Recognition of ribosomal protein uL6 by a helical minibinder

The binder covers a surface of large ribosomal subunit protein uL6 where helices meet the edge of a β-sheet. Leucine, valine and proline side chains form a nonpolar patch there, bordered by arginines, glutamates and other polar groups. The binder has 68 residues and presents two helices to this surface.

Target sequence: MSRIGKLPIAIPSGVEVKVGTEAVEVKGPKGVLVTPTHTELNYAVEDGHVVITRATETRTARAQHGLRRTLLANCIQGVTKGFSKTLEVIGVGYKVAVKGNLVELAVGFSHPVIMEMPEGVEAKVEGQKLTISGTSKEVVGEIAARIRRVRKPEPYKGKGIKYDNEQIRRKAGKSGGK

Starting binder sequence: DDDEEERAARLRRMVRRYEARIDELLEELDAAEEEEDGGDDGEEIEAIEEELDRTIAREYYYFQRLYQ

Modelled complex:
Amino acid sequence: MSRIGKLPIAIPSGVEVKVGTEAVEVKGPKGVLVTPTHTELNYAVEDGHVVITRATETRTARAQHGLRRTLLANCIQGVTKGFSKTLEVIGVGYKVAVKGNLVELAVGFSHPVIMEMPEGVEAKVEGQKLTISGTSKEVVGEIAARIRRVRKPEPYKGKGIKYDNEQIRRKAGKSGGK
Amino acid sequence: DDDEEERAARLRRMVRRYEARIDELLEELDAAEEEEDGGDDGEEIEAIEEELDRTIAREYYYFQRLYQ
């Protein structure tokens, strides 16, 4: 984390980065994202790159430096290429549907679970696969995780909601693949 | 409007709380990484990273609403 923070971040064509006091605004073909700044870091745009430097030499500043560089790079990729996560709903009688910005899950409860997608996040259903997409990697990831937690895959038959590439095992409660 | 200002103040307080939590988690991660140089505590690191990811996403949720 901290080693990555020293590297300049290239600004691709079609992307505009505006450094403010509390936020960095990143504008690109797919939309606009804002990411918070940190008081112990300095942000600058120089020669087609964003450079983040430490204002202090504290442990907090060093750790934040790597994190904030990663978050800013994610914003740039998000407004250019976007991010998505695909989930698969497995189980007899289990269903997934999308109505506007609402995701509806029929996964064995006495009532369907309805989740509203936040602004900037899209949901698409194809069969038993649900794809969550948007510009923010962090928000897309969290929304996908919330959906999976509605009915985690059970270890024996794999019934539940899983990530598309997830391996289901009897001891799947702890994923080593982080 | 006074109602918007009060809402913005609440949102800013939430963002600051998540920022403080992120700082704590980064310190925990740094400490755990130092210990792991000589051990196999990868599970502790993974748990801290997972909590960090959730905290960042929640902060972004509130932060985006502050700037809409």
């Amino acid at each position: 984390m901290s080693r990555i923070g020293k590297l300049p971040i290239a600004i691709p064509s079609g992307v505009e980065v505006k450094v403010g006091t509390e936020a960095v605004e990143v504008k690109g073909p797919k939309g606009v994202l804002v990411t918070p700044t940190h008081t112990e870091l300095n942000y600058a745009v120089e020669d087609g790159h964003v450079v983040i430097t430490r204002a202090t030499e504290t442990r907090t500043a060093r750790a934040q430096h790597g994190l904030r560089r990663t978050l800013l790079a994610n914003c740039i990729q998000g407004v250019t290429k976007g991010f998505s996560k695909t989930l698969e709903v497995i189980g007899v009688g289990y269903k997934v549907a999308v109505k506007g910005n609402l995701v509806e899950l029929a996964v064995g409860f006495s009532h369907p679970v309805i989740m509203e997608m936040p602004e900037g996040v899209e949901a698409k259903v194809e069969g038993q696969k649900l794809t969550i997409s948007g510009t923010s990697k962090e928000v897309v990831g969290e929304i996908a995780a919330r959906i999976r937690r509605v009915r985690k895959p059970e270890p024996y038959k794999g019934k539940g909601i899983k990530y598309d590439n997830e391996q289901i095992r009897r001891k799947a409660g702890k994923s080593g693949g982080k | 409007d006074d109602d918007e200002e009060e809402r913005a103040a609440r949102l800013r307080r939430m963002v600051r709380r998540y920022e403080a939590r992120i700082d704590e988690l980064l310190e925990e991660l740094d400490a755990a990484e130092e210990e792991e140089d000589g051990g196999d505590d990868g599970e502790e690191i993974e748990a801290i990273e997972e909590e960090l990811d959730r905290t960042i996403a929640r902060e972004y949720y509130y932060f985006q609403r502050l700037y809409q």

At the outset, the binder's first helix pairs Glu19 with target Arg68 and Asp30 with target Arg59, while Asp23 and Leu26 meet target Gln64. The second helix rests Ile56 against target Leu67 and Leu71 and lays Tyr60, Phe63 and Tyr67 along the target's strands.

All structures and binding outcomes here are computed predictions, with no measurements behind them. Each mutant is made from, and compared with, the parent sequence, meaning the best design up to that point. Residues belong to the binder unless identified as the target's.

1. In the Asp30→Leu mutant, predicted recognition of the target is improved over the parent sequence. Asp30, in the first helix, forms a salt bridge with target Arg59. Leucine gives up that pairing and lies against both Arg59 and Ala63 of the target. Nonpolar contact may be worth more here than a charge pair, and leucine also suits a helix better than aspartate does. The change is carried forward.

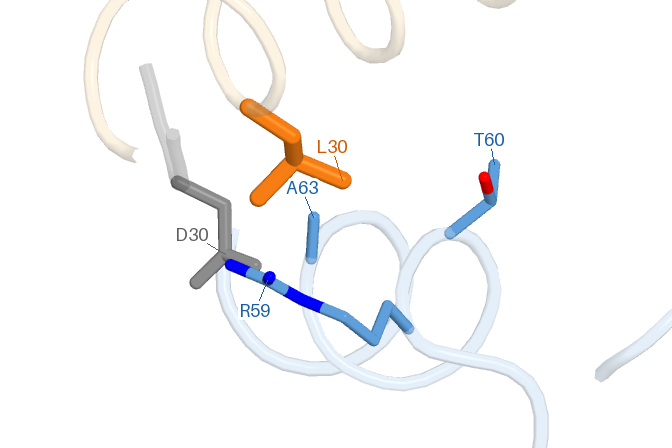
Asp30→Leu beside target Arg59, Thr60 and Ala63, with the old side chain gray, the new one orange and target residues blue. In every panel, a dashed line is a polar contact in that particular model; the text follows the consensus of the predictions, so the two can differ.

2. The Glu19→Leu + Arg54→His mutant is predicted to bind less tightly than the parent sequence. In the first helix, Leu19 only grazes target Arg68, with which the glutamate forms a salt bridge. In the second, His54 removes a positive charge from near target Arg149 and hydrogen-bonds to target Glu142. That apparent gain may be outweighed by losses at position 19 and at Tyr60, which lets go of target Pro36 and its hydrogen bond to target Thr35. Neither change is kept.

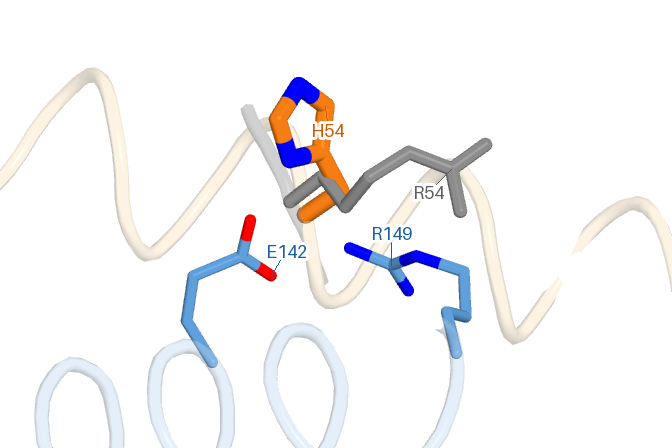
Arg54→His with target Glu142 and Arg149.

3. For Thr55→Ser, modelled target affinity is far lower than that of the parent sequence. Neither side chain at this second-helix position touches the target consistently. Elsewhere, Glu59 replaces Glu19 as the partner of target Arg68, and Tyr60 trades target Pro36 for target Ser136. These shifts do not readily explain so large a penalty for removing a methyl group. Thr55 stays.

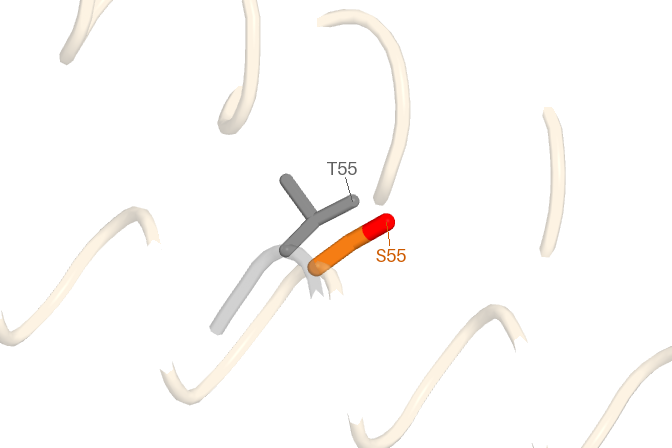
Thr55→Ser, with no target residue near enough to be drawn.

4. The Ile56→Leu + Arg58→Gln + Tyr67→Phe mutant's predicted affinity is roughly maintained. All these positions lie in the second helix. Leu56 keeps the contacts with target Leu67 and Leu71 but loses target Glu138. Gln58 removes a like charge from beside target Arg146, and Phe67 covers target Ala23 and Val34 as tyrosine does. The effects may be individually small or may cancel, and the parent sequence is retained.

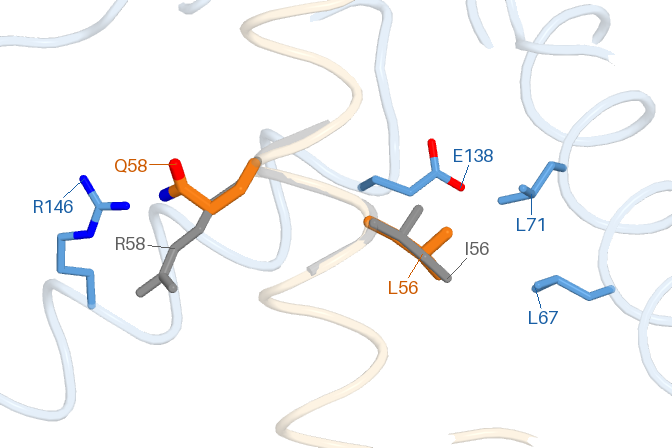
Ile56→Leu + Arg58→Gln with target Leu67, Leu71, Glu138 and Arg146.

5. The Ala31→Asp + Tyr61→Ile mutant shows better predicted binding. Ala31, in the first helix, has no lasting target contact, whereas aspartate forms a salt bridge with target Arg59, right beside Leu30. In the second helix, position 61 exchanges tyrosine's contact with target Pro118 for an aliphatic one with target Val139. Both are chemically well matched, though this mutant cannot separate their contributions. Both enter the parent sequence.

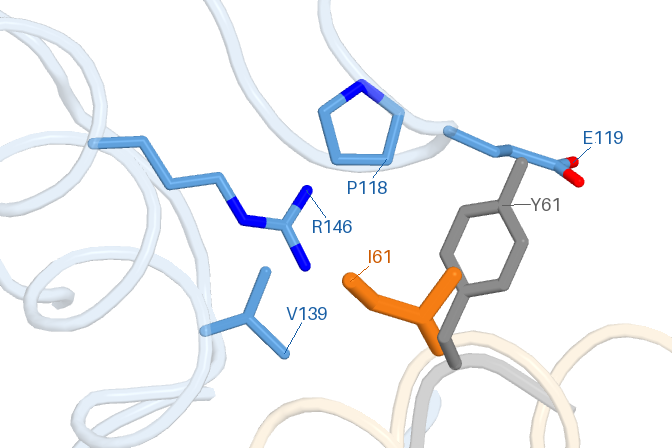
Tyr61→Ile among target Pro118, Glu119, Val139 and Arg146.

6. With Arg54→Glu + Phe63→Ala + Gln64→Asn, computed recognition is improved over the parent sequence. Glu54 ends the like-charge approach to target Arg149 but creates another with target Glu142. Ala63 keeps only target Pro36 from phenylalanine's broad footprint on the strands, and the shorter Asn64 preserves the hydrogen bond to the backbone of target Val34. Tyr67 now reaches target Glu22 and Gln68 meets target Val32, suggesting that smaller side chains let the helix end settle closer. The whole set is carried forward.

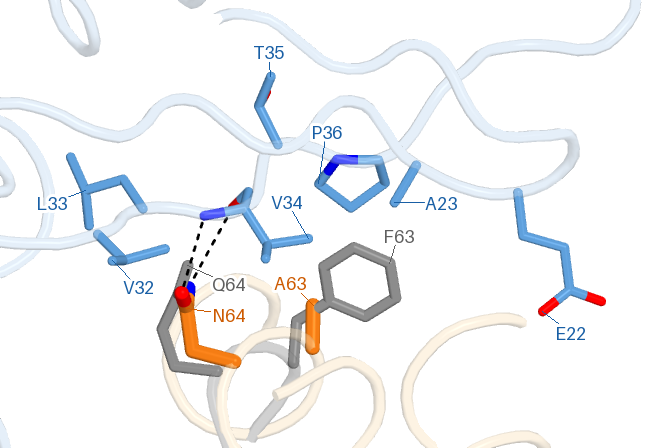
Phe63→Ala + Gln64→Asn beside target Glu22, Ala23 and Val32 through Pro36.

7. The Glu19→Phe + Ile61→Thr mutant is expected to bind less tightly than the parent sequence. Phe19 leans on target His38 in place of the salt bridge to target Arg68, and the smaller, more polar Thr61 scarcely reaches target Val139. Tyr60 also moves off target Thr35 and Pro36. Thinner nonpolar contact at position 61 is a plausible cause, but either change could be responsible. Both are dropped.

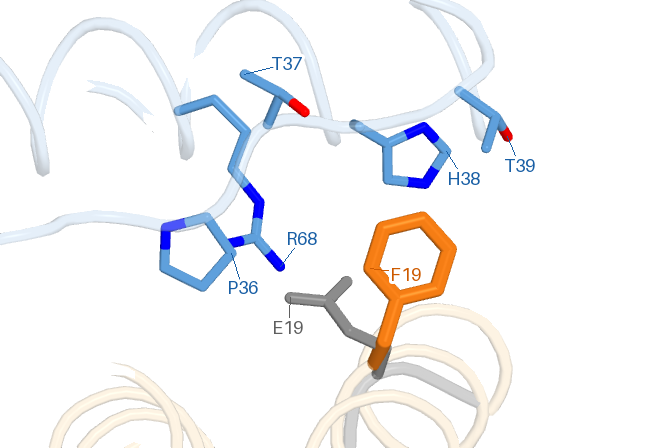
Glu19→Phe near target Pro36, His38 and Arg68.

8. For Glu19→Asp + Ile22→Tyr + Tyr60→Glu, predicted affinity is far lower than that of the parent sequence. The complex cannot be modelled reliably, so the new contacts are unknown. In the parent, Glu19 pairs with target Arg68, Ile22 skims target Gln64, Leu67 and Arg68, and Tyr60 engages target Thr35, Pro36 and Leu71. A shorter acid, a bulkier ring and a charge on a largely nonpolar patch could each be disruptive. None is kept.

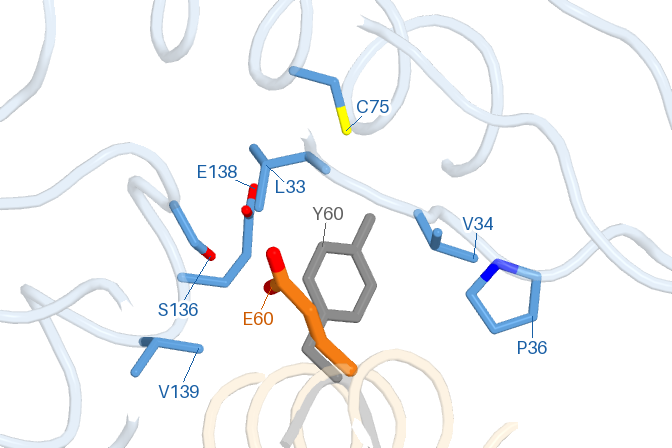
Tyr60→Glu laid onto the parent's pose, near target Leu33, Val34, Pro36, Glu138 and Val139.

9. The Leu30→Trp + Glu54→Trp mutant's computed affinity decreases sharply. Trp30 still touches target Arg59 but lacks leucine's contact with target Ala63. Trp54 removes the like charge beside target Glu142 and spans that residue and target Arg146. Meanwhile Tyr60 loses its hydrogen bond to target Thr35, and Gln68 leaves target Val32. The large rings may disturb how the binder sits, and the parent sequence stands.

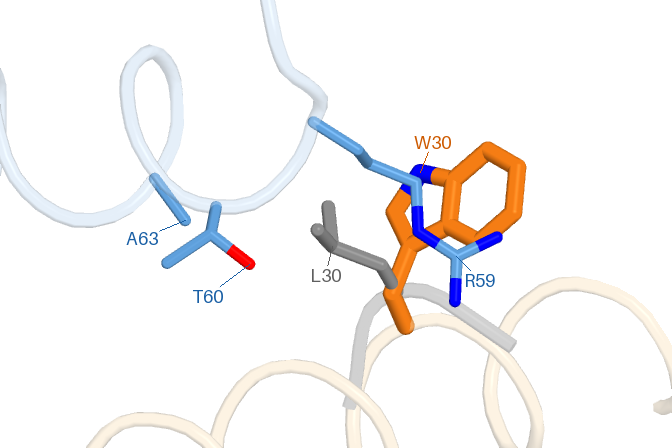
Leu30→Trp with target Arg59, Thr60 and Ala63.

10. The Asp53→Ala mutant is predicted to bind about as tightly as the parent sequence. This second-helix position has no persistent target contact with either side chain, so its charge appears to matter little. Tyr60 picks up a contact with target Cys75, without evident benefit. Asp53 is retained.

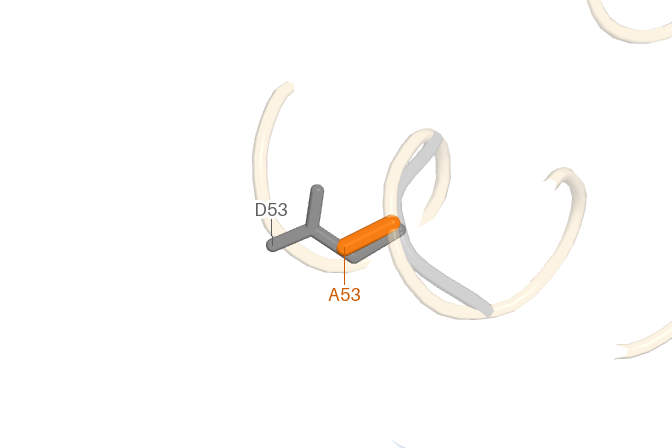
Asp53→Ala, with no target residue within drawing range.

11. For Asp23→Asn + Leu26→Arg, modelled affinity is much lower than that of the parent sequence. Asp23 hydrogen-bonds to target His38 and Gln64, and asparagine keeps only the latter. Leu26 nestles against target Ala63 and Gln64, whereas arginine bonds to the backbone of that alanine and extends to target Leu67. The salt bridge from Glu34 to target Arg59 also disappears. A long, charged chain may fit leucine's niche poorly, although its effect is not isolated. Both changes are discarded.

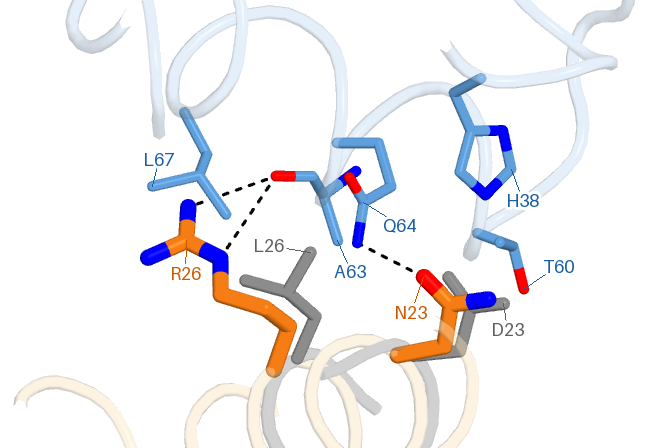
Asp23→Asn + Leu26→Arg with target His38, Ala63, Gln64 and Leu67.

12. The Leu26→Ala + Glu59→Arg + Tyr60→Asn mutant shows far poorer predicted binding. Ala26 keeps just a trace of leucine's contact with target Ala63, Arg59 only brushes target Pro36 where glutamate rests on it, and Asn60 holds none of tyrosine's contacts. Polar links from Arg12, Glu27 and Asn64 to the target are lost too. Contact thins along both helices, which probably accounts for the size of the drop. The parent sequence is retained.

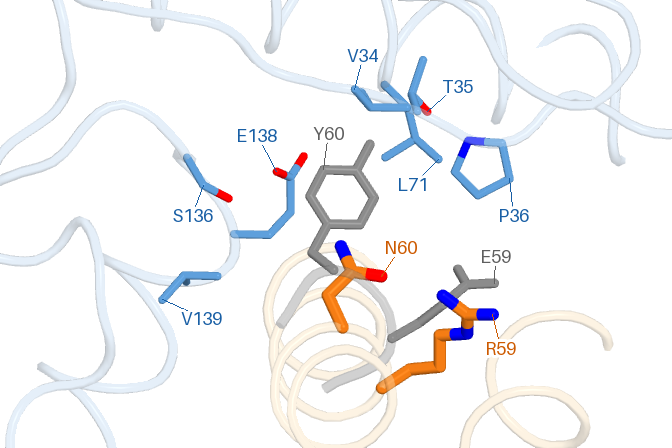
Glu59→Arg + Tyr60→Asn near target Thr35, Pro36, Leu71 and Val139.

13. In the Ile61→Tyr mutant, predicted recognition is poorer than in the parent sequence. Restoring the starting residue removes the contact with target Val139, and the ring finds no stable partner instead. Because the change is made alone, it supports a contribution from Ile61 in mutant 5, probably through the fit of one branched hydrocarbon against another. Ile61 stays.

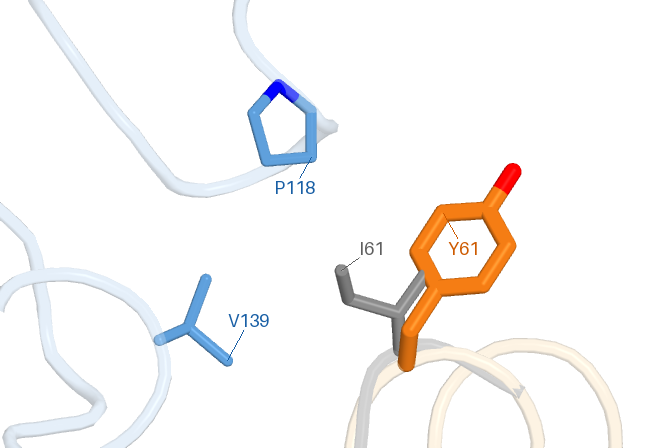
Ile61→Tyr with target Pro118 and Val139.

14. The Asp31→Pro mutant is expected to bind less tightly than the parent sequence. The salt bridge with target Arg59 gives way to a glancing contact. Proline also lacks the amide hydrogen used in helical hydrogen bonding, so both the lost charge and strain in the first helix may contribute. Asp31 stays.

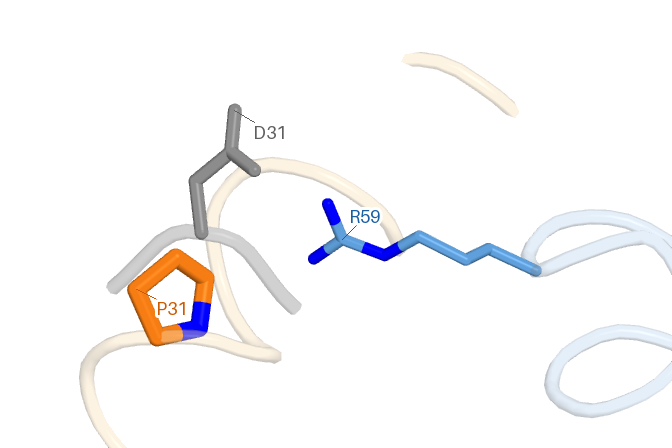
Asp31→Pro beside target Arg59.

15. For Glu34→Asp + Glu54→Asp + Tyr60→Phe, computed affinity is similar to that of the parent sequence. Asp34 preserves the salt bridge to target Arg59, and Asp54 gains one with target Arg146 while remaining near target Glu142. Phe60 cannot hydrogen-bond to target Thr35 as tyrosine does, and lies instead against target Leu33, Ser136 and Val139. The hydroxyl thus appears dispensable, at least in this combination. The changes are not adopted.

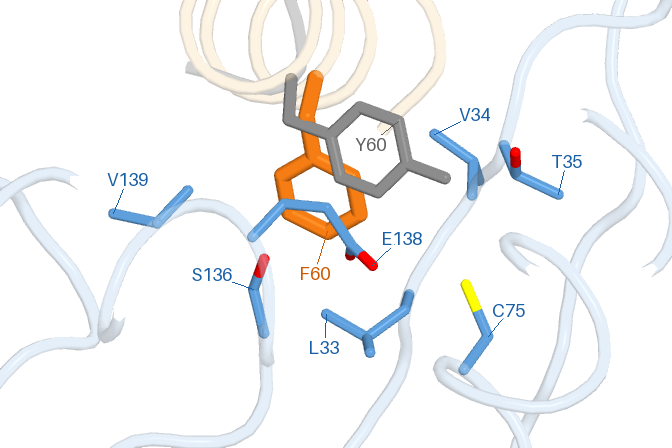
Tyr60→Phe among target Leu33, Thr35, Ser136 and Val139.

16. The Arg12→Lys + Ile22→Ser + Glu34→Tyr mutant's predicted affinity is essentially maintained. Along the first helix, Lys12 conserves the salt bridge to target Glu22, Ser22 replaces isoleucine's marginal contacts with a hydrogen bond to target Gln64, and Tyr34 forfeits the pairing with target Arg59. Gains and losses may balance, and the parent sequence stands.

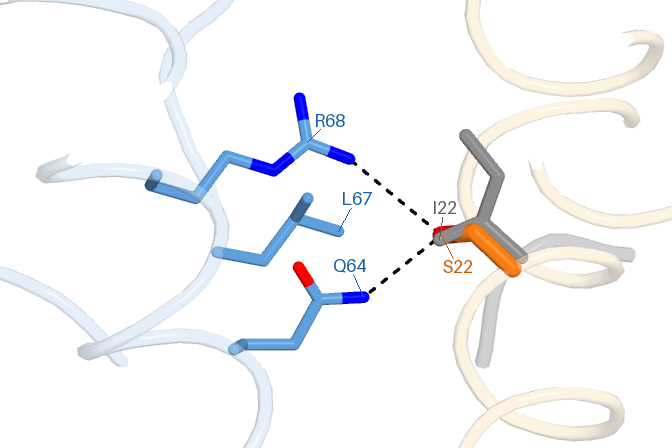
Ile22→Ser with target Gln64, Leu67 and Arg68.

17. The Asp23→Ser + Tyr60→Met + Tyr67→His mutant shows better modelled binding. Ser23 keeps the hydrogen bond to target Gln64 but releases target His38, which Glu19 now touches as it leaves target Arg68. Met60 exchanges target Thr35, Pro36 and Leu71 for target Val139. His67 still covers target Glu22, Ala23 and Val34, without tyrosine's hydrogen bond. Flexible, nonpolar methionine may suit the valine that Ile61 also contacts, but the gain belongs to the set as a whole, which is carried forward.

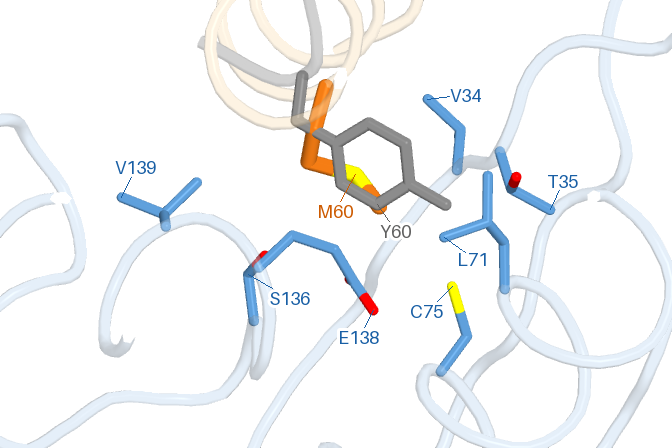
Tyr60→Met among target Val34, Thr35, Leu71, Cys75 and Val139.

18. With Gly38→Ser + Asp40→Glu + Asp41→Val, predicted recognition is about equal to that of the parent sequence. These positions lie in the connecting loop and at the start of the second helix. None engages the target before or after, which probably explains the indifference. The changes are not kept.

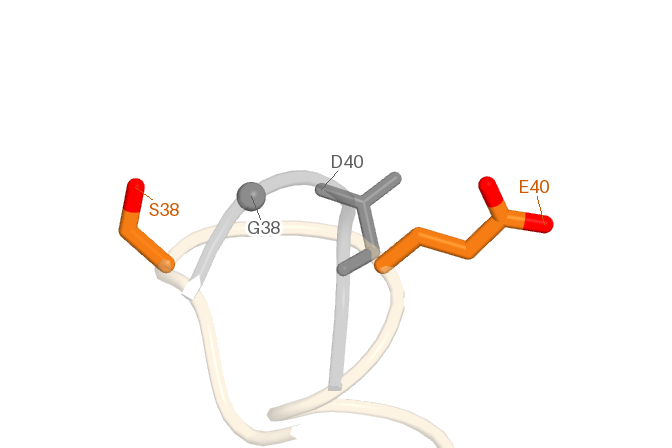
Gly38→Ser + Asp40→Glu, with the old binder laid onto the new pose and no target residue close enough to draw.

The best design overall is mutant 17, which also carries the changes of mutants 1, 5 and 6. It is predicted to bind far better than the starting design, and its interface is modelled with confidence.

Final binder sequence: DDDEEERAARLRRMVRRYEARISELLEELLDAEEEEDGGDDGEEIEAIEEELDETIAREMIYANRLHQ

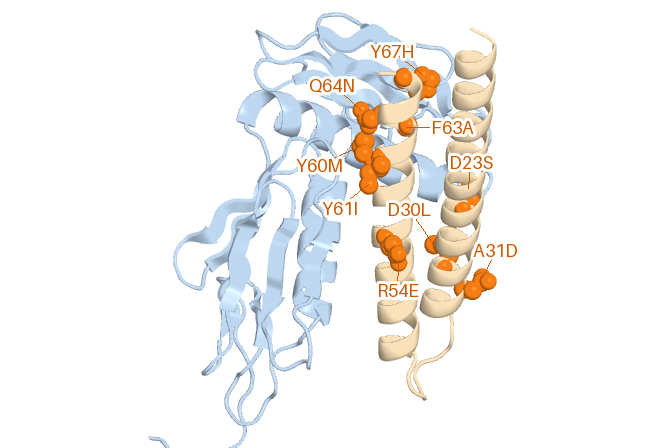
The final complex, with the target pale blue, the binder pale orange and side chains that differ from the start as orange spheres.

The predictions favor a nonpolar centre of moderately sized side chains: Leu26 against target Ala63 and Gln64, Leu30 along target Arg59, Ile56 on target Leu67 and Leu71, and Met60 and Ile61 on target Val139. Of these, only Leu30 and Ile61 are supported by single changes. Along the target's strands, the favored combination is a small Ala63, amides at 64 and 68 that bond to the target backbone, and a ring at 67.

Around this centre, the predictions favor complementary polar groups. Acids at 27, 31 and 34 surround target Arg59, while Glu50 pairs with target Arg149, Glu59 with target Arg68 and Arg12 with target Glu22. Glu19 and Ser23 hydrogen-bond to target His38 and Gln64, respectively.

They disfavor proline at 31, tyrosine at 61 and, for unclear reasons, serine at 55. On the weaker evidence of combined changes, they also argue against replacing Glu19 or Leu26, placing tryptophans at 30 and 54, or putting an acid or a short amide at 60.